# Mutating an antibody Fv against a bacterial thiol peroxidase

Target, a bacterial thiol peroxidase: MTVTFQNNPVSISGSFPKVGDRLPSFTLCGADLNDLSNEDFKGKKIVMSIFPSIDTPVCSKSVKVLQNALMTRNDTVLLCVSADLPFAMSRFCTEHAVANVTNASFFREPAFTERFGVNLNEGALRGLAARAVIVADEFGVITHSELVNEITNEPDYDRILMSL

Starting Fv, with heavy (HC) and light (LC) chains each numbered sequentially: VH: EVQLQQSGAELVKPGSSVKISCKTSGDSFTDAVINWVKQSHGKSLEWIGNIFAEDGGTRYNQKFKGKATLTVDKSSSTAYIQLNSLTSEDSAVYYCARRADVTKESVTMAIAYWGQGTTLTVSS VL: DIVMTQSPASLSASVGDTVTITCRASEFVSNFLTWYQQKQGGSPQLLVYAASRLGDAVPSRFSGSGSGTQFSLKINRLQPEDFGTYYCQHSLYSPKAFGGGTKLEIK

Co-folded model of the target and the binder:
Amino acid sequence: MTVTFQNNPVSISGSFPKVGDRLPSFTLCGADLNDLSNEDFKGKKIVMSIFPSIDTPVCSKSVKVLQNALMTRNDTVLLCVSADLPFAMSRFCTEHAVANVTNASFFREPAFTERFGVNLNEGALRGLAARAVIVADEFGVITHSELVNEITNEPDYDRILMSL
Amino acid sequence: EVQLQQSGAELVKPGSSVKISCKTSGDSFTDAVINWVKQSHGKSLEWIGNIFAEDGGTRYNQKFKGKATLTVDKSSSTAYIQLNSLTSEDSAVYYCARRADVTKESVTMAIAYWGQGTTLTVSS
Amino acid sequence: DIVMTQSPASLSASVGDTVTITCRASEFVSNFLTWYQQKQGGSPQLLVYAASRLGDAVPSRFSGSGSGTQFSLKINRLQPEDFGTYYCQHSLYSPKAFGGGTKLEIK
């Protein structure tokens, strides 16, 4: 399976989950360096925003857009997932006044990208995640599943917001 | 060259229903997001809602819930708005309009392509 | 719901003038602000999207600016074909509300 980076093909590996599936199991590193798993969000809707790095302009904009859209929803968690160390993700949030997100890193759980079907398999971005948004309901059932074909593009916010 | 062709003007009596069609061409309908907009005589535009051609998912302006029903027919590349329990307040021009393609305009949720409009007159 | 307050409601200007139309959102809308032009008897047409990006074939005398809650549309060297009504719309959140419109009349 392929996505593109600046219109050049990039191979991805794993199986990207579909609407109707249960959200796959994950273990990620939270901001306090403790593990986060599916159990930590039981009973909540999850907007899982997966991206190559918090330091890219598209990620910066998309995190702010999604935070603003979700800031009044106490039943929903915005989970931001990348290879970045938690320190970098926390610094980004401080510098950009982002307070209503849960940062999660797979830097010590590299199997995450394969399990979620977002593993960039080759080239300069090898080991990073593709850009994706997965929304799961309070029962862990996926209601939105978007693998962004061109990694530098934003996700479809209309579809994300429709799924909530 | 995306084009949206709407059905013709309607003159109807209060209490009835009407269904306005919006046939699209020039691009893949599967990816289409069709918005519906009302413009009362000489007045501002009102967003009614939108519909995703892929799966029929809808979002409505609360003001139009119960009044408007949006549907799609993928086989004919056509979107529809049905307006129920018509009153004189429903007399307006109704537009269908397609959102800009995300792959072309990665950051935009803007409406890029508009139909010609359908005039609805509800006459008591 | 987010309310879009557009001003002025109407404006008269001469060919060659520079005019500015403003639009204010009651809540933060990032740069998801769109300007449309509607000429008499026609459908609205995309003019500016993402607050500042020109639509296809839109003359460079049009420019949009702003972010967050405050937005402006500027028309330099006003031409006879620019008369009509201009609408802003926030284009992300539901309902995707339009401003009340600005009717631009050419003297």

All structures and binding outcomes described here come from computation, not from experiment.

## Trial 1

With HC R99H, the modelled interface deteriorates sharply. In the starting design, which remains the incumbent, this CDR-H3 arginine forms salt bridges with the target's Asp156 and Asp158. The variant has no reliable pose, probably because histidine is shorter and mostly uncharged.

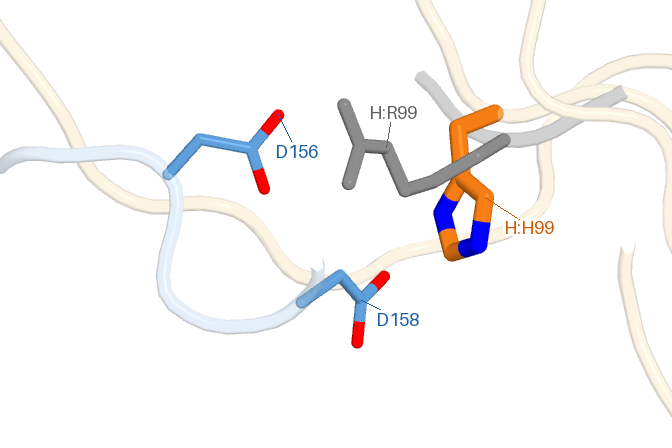
HC R99H on the earlier pose, with the old side chain gray, the new one orange and target Asp156 and Asp158 blue. These views use one predicted model apiece and draw its polar contacts as dashes; the discussion ignores those that don't recur across predictions.

## Trial 2

HC N50P and G57Y, both in CDR-H2, improve the modelled interface and give a new incumbent. Asn50 only grazed the target's Asp158, and Gly57 its Met162. Now Pro50 packs against Met162 and Tyr57 against Arg159. The pose shifts: HC Arg59 gains a hydrogen bond to the Met162 backbone, while HC Glu54 loses its salt bridge to Arg159. Added packing may explain the gain, but neither mutation can be credited separately.

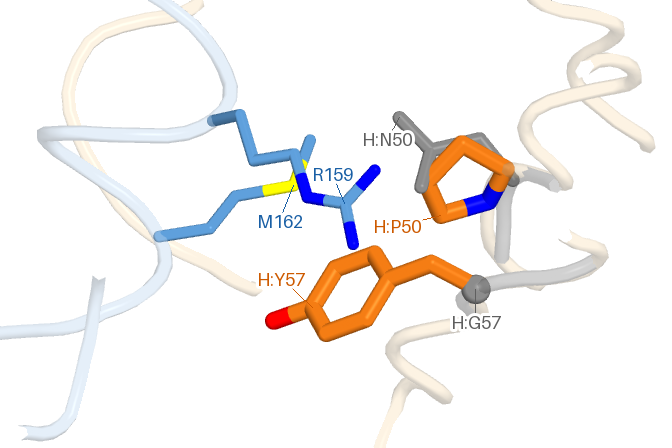
HC N50P and G57Y beside target Arg159 and Met162, with the old binder laid onto the new pose.

## Trial 3

HC D55T makes the modelled interface deteriorate markedly and is dropped. Asp55 in CDR-H2 paired with the target's Arg159, whereas neutral threonine holds no stable contact. The binder moves, losing the Pro50 and Tyr57 contacts just gained and bringing HC Arg99 near the like charge of Arg159. The salt bridge appears to hold this loop in register.

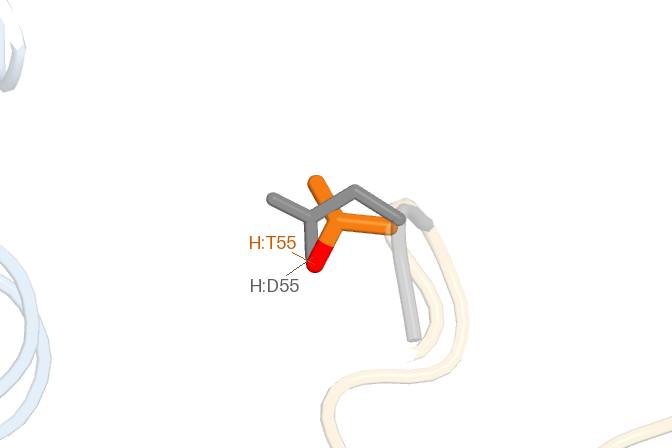
HC D55T, with the old binder laid onto the new pose and no target residue close enough to draw.

## Trial 4

The modelled interface improves with LC S94P, which joins the incumbent. Ser94 in CDR-L3 scarcely reached the target's Met162. Proline packs against it, and neighbouring LC Tyr93 gains contact with the target's Leu161. A nonpolar ring plausibly suits methionine better than a hydroxyl does.

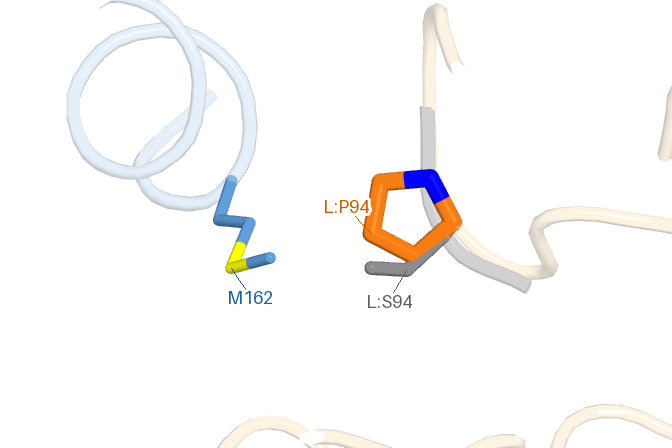
LC S94P beside target Met162.

## Trial 5

HC R59Y leaves the modelled interface essentially unchanged, so the incumbent keeps arginine. Both residues pack on the target's Met162 from CDR-H2, but tyrosine lacks the hydrogen bond to its backbone. That bond seems dispensable when the packing persists.

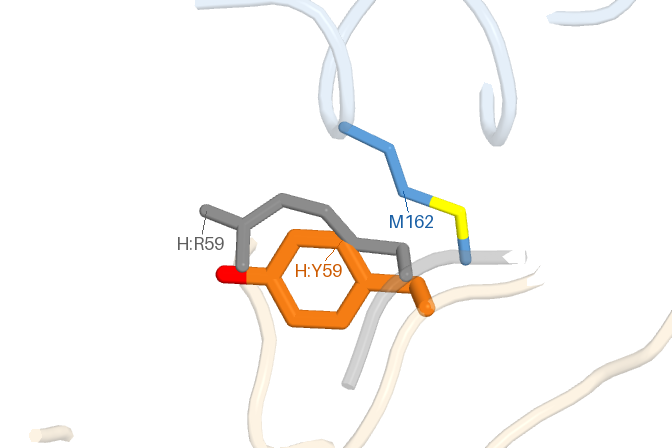
HC R59Y beside target Met162.

## Trial 6

Under HC P50R and R99K together, the modelled interface deteriorates severely, and both are discarded. Pro50 lay against the target's Met162 and Arg99 bridged its Asp156 and Asp158, but the variant cannot be placed with confidence. Arginine may crowd the methionine, or lysine may fail to span two carboxylates. The pair does not separate these possibilities.

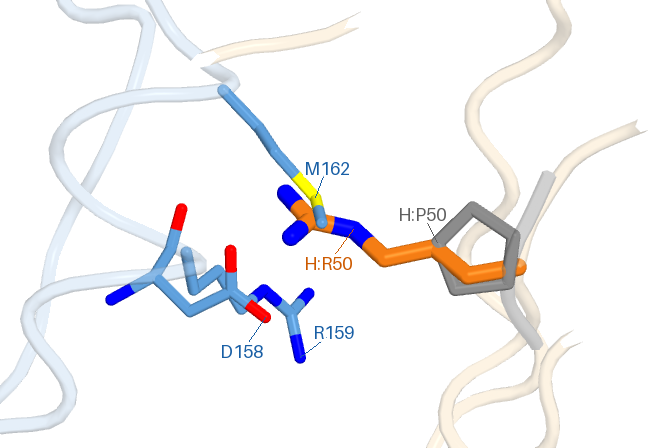
HC P50R on the earlier pose, with target Asp158, Arg159 and Met162.

## Trial 7

HC M109R is rejected, as the modelled interface deteriorates greatly. Met109 in CDR-H3 packed against the target's Tyr157, Asp158 and Leu161. In a shifted pose, arginine instead contacts the target's Ser163 and hydrogen-bonds to its backbone. A charged group is probably ill suited to the largely hydrophobic site that methionine filled.

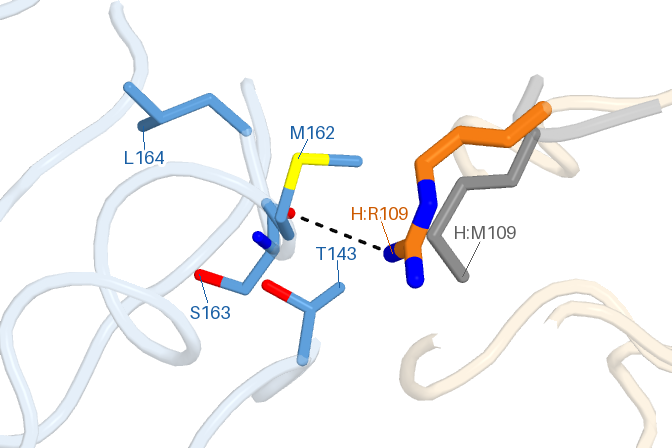
HC M109R with target Thr143, Met162, Ser163 and Leu164, the old binder laid onto the new pose.

## Trial 8

Combining LC Y93S and K96S in CDR-L3 causes the modelled interface to deteriorate steeply, and the incumbent stands. Tyr93 hydrogen-bonded to the backbone of the target's Ala69 and packed on its Arg73 and Leu161, while Lys96 formed a salt bridge with its Asp158. The two serines remove both a ring and a charge, and no dependable pose emerges.

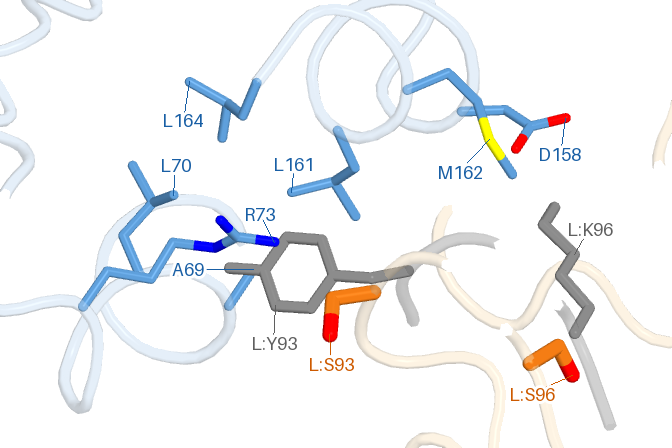
LC Y93S and K96S, with target residues including Ala69, Arg73, Asp158 and Leu161.

## Trial 9

After HC F52W, the modelled interface is about as good as before, and the mutation is not kept. Phe52 in CDR-H2 packed on the target's Arg159 and Met162. Tryptophan retains both, reaches Asp156 and Asp158, and hydrogen-bonds to Asp156. These extra contacts bring no evident benefit.

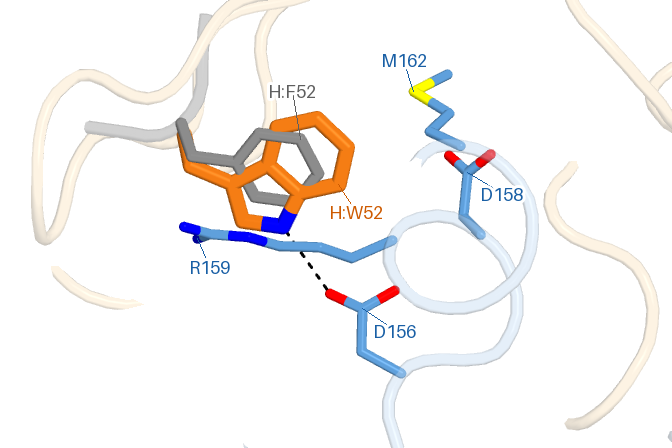
HC F52W among target Asp156, Asp158, Arg159 and Met162.

## Trial 10

LC Y93S alone makes no appreciable difference to the modelled interface, and the incumbent is retained. Serine gives up tyrosine's hydrogen bond and packing, merely brushing the target's Arg73. The loss in trial 8 therefore probably stems from removing the salt bridge of LC Lys96 to target Asp158, although K96S is not tested alone.

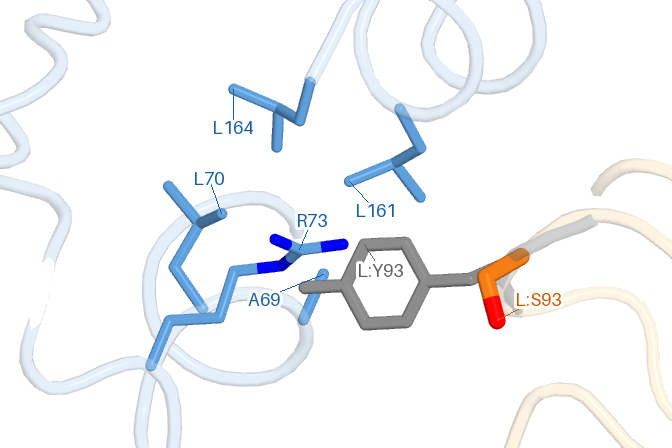
LC Y93S, with target residues including Ala69, Arg73 and Leu161.

## Trial 11

The modelled interface holds level with LC Y93L and P94I, neither of which is carried forward. Leu93 loses tyrosine's contacts and hardly reaches the target's Arg73, while Ile94 packs on its Met162 as proline did. This suggests that position 94 benefits from nonpolar contact rather than from proline specifically, though new CDR-H3 contacts complicate the comparison.

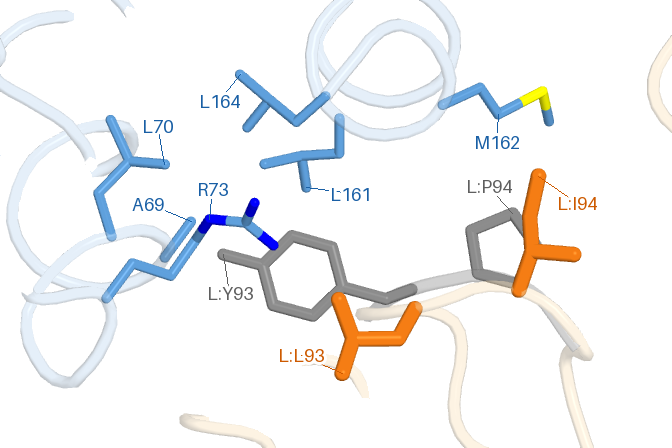
LC Y93L and P94I, with target residues including Ala69, Arg73, Leu161 and Met162.

## Trial 12

HC R99H, now made on the current incumbent, again makes the modelled interface deteriorate sharply and is dropped. Histidine only skims the target's Asp158, and both of arginine's salt bridges vanish. The packing gained since trial 1 apparently cannot replace them.

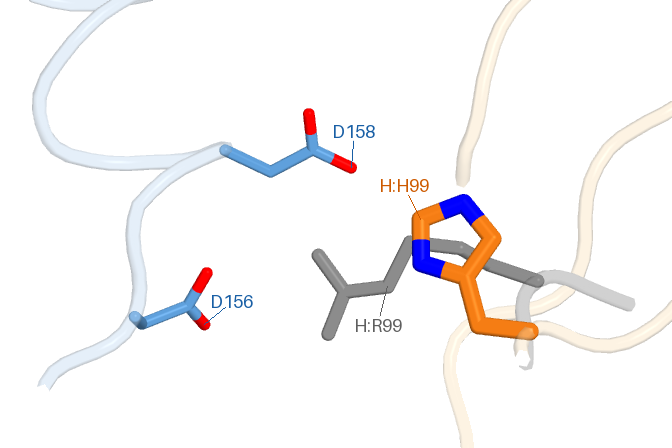
HC R99H beside target Asp156 and Asp158.

## Trial 13

With HC D55A and Y57W, the modelled interface deteriorates substantially, so the incumbent stays. Both original residues engaged the target's Arg159. In the shifted pose, Ala55 has no lasting contact and Trp57 lies on the target's Thr143, Met162 and Ser163. The lost salt bridge is a likely cause, as in trial 3, but tryptophan may contribute.

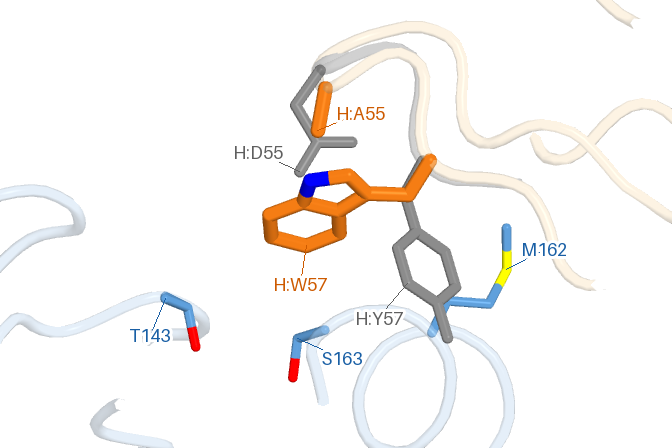
HC D55A and Y57W with target Thr143, Met162 and Ser163, the old binder laid onto the new pose.

## Trial 14

HC T103N has little effect on the modelled interface and is not adopted. Thr103 in CDR-H3 made only marginal contact with the target's loop residue Asn153, to which asparagine forms a hydrogen bond. Such a bond may gain little over the same groups bonding to water.

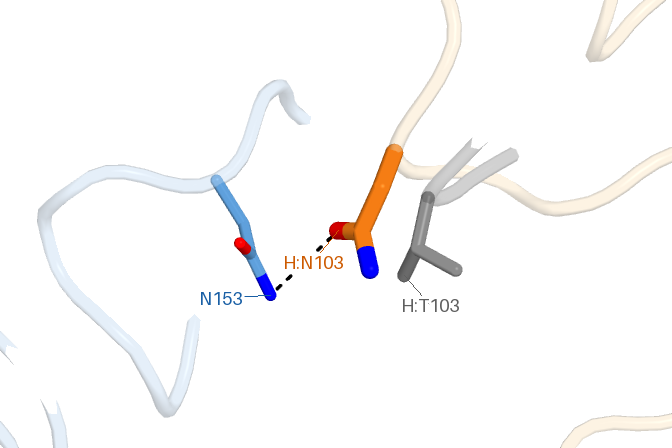
HC T103N beside target Asn153.

## Trial 15

The modelled interface neither improves nor deteriorates noticeably with LC Y93H, and tyrosine stays. Histidine keeps none of its contacts with the target's Ala69, Arg73 and Leu161. Together with serine and leucine, this suggests that the position contributes little.

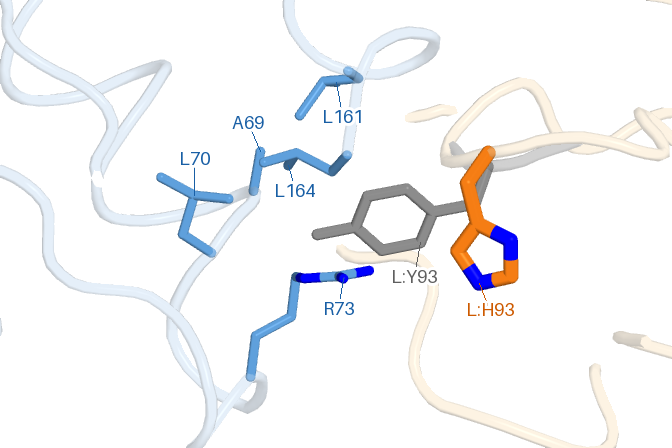
LC Y93H, with target residues including Ala69, Arg73 and Leu161.

## Trial 16

HC S106W leaves the modelled interface much as it was and is set aside. Ser106 in CDR-H3 lightly touched the target's Lys61, Glu154 and Tyr157. Tryptophan finds no consistent partner, so its bulk seems neither to help nor to obstruct.

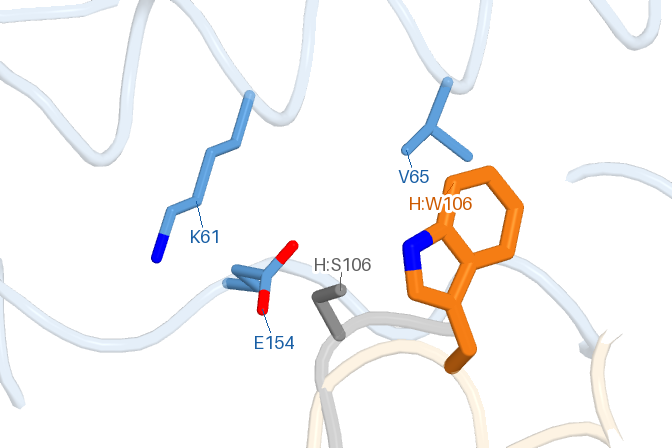
HC S106W near target Lys61, Val65 and Glu154.

## Trial 17

HC F52Y improves the modelled interface and enters the incumbent. Tyrosine preserves phenylalanine's packing on the target's Arg159 and Met162, and adds packing and a hydrogen bond to Asp156. Tryptophan also bonded to Asp156 without benefit, so the bond alone is an incomplete explanation. The smaller ring may supply it with a better fit.

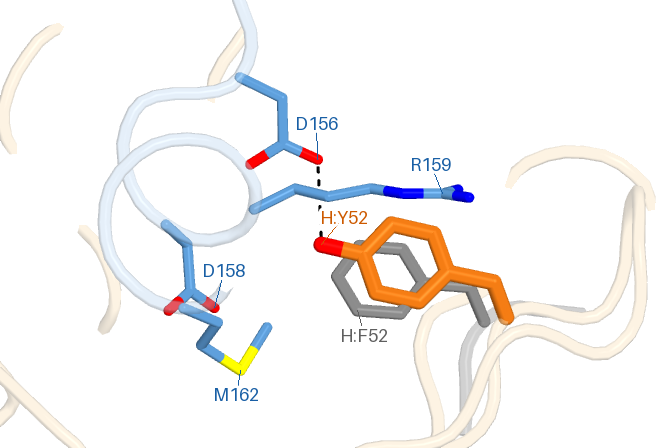
HC F52Y among target Asp156, Asp158, Arg159 and Met162.

## The final design and what the target favors

The best design carries HC N50P, F52Y and G57Y with LC S94P. Its interface is confidently modelled and predicted to be far better than the starting one.

Final sequence: VH: EVQLQQSGAELVKPGSSVKISCKTSGDSFTDAVINWVKQSHGKSLEWIGPIYAEDGYTRYNQKFKGKATLTVDKSSSTAYIQLNSLTSEDSAVYYCARRADVTKESVTMAIAYWGQGTTLTVSS VL: DIVMTQSPASLSASVGDTVTITCRASEFVSNFLTWYQQKQGGSPQLLVYAASRLGDAVPSRFSGSGSGTQFSLKINRLQPEDFGTYYCQHSLYPPKAFGGGTKLEIK

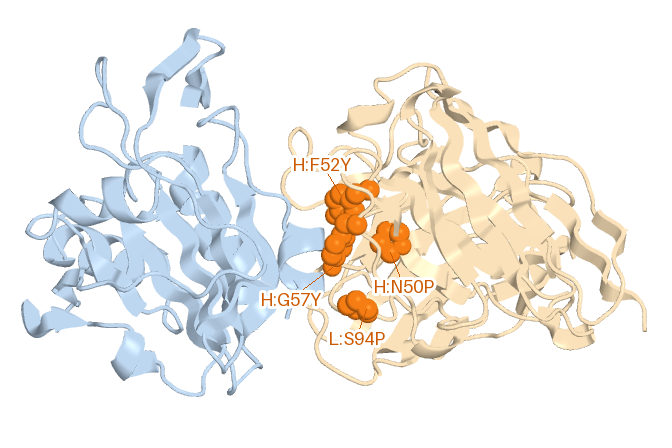
The final complex, with the target pale blue, the binder pale orange and side chains that differ from the start as orange spheres.

The predictions favor a binder that matches the charges of the target's Asp156, Asp158 and Arg159 while covering the nearby hydrophobic side chains. The two aspartates call for arginine at HC 99 and probably lysine at LC 96, and Arg159 calls for aspartate at HC 55. Tyrosine is the best of the rings tried at HC 52, where it also reaches Asp156. Nonpolar packing is favored at HC 109, against the target's Tyr157, and at LC 94, against its Met162. HC Pro50 and Tyr57 are favored as a pair, packing on Met162 and Arg159.

The changes to avoid are those that remove these salt bridges or put arginine in place of HC Met109. LC 93 and HC 59, 103 and 106 tolerate the substitutions tried, and an extra hydrogen bond or a larger side chain does not by itself improve predicted binding.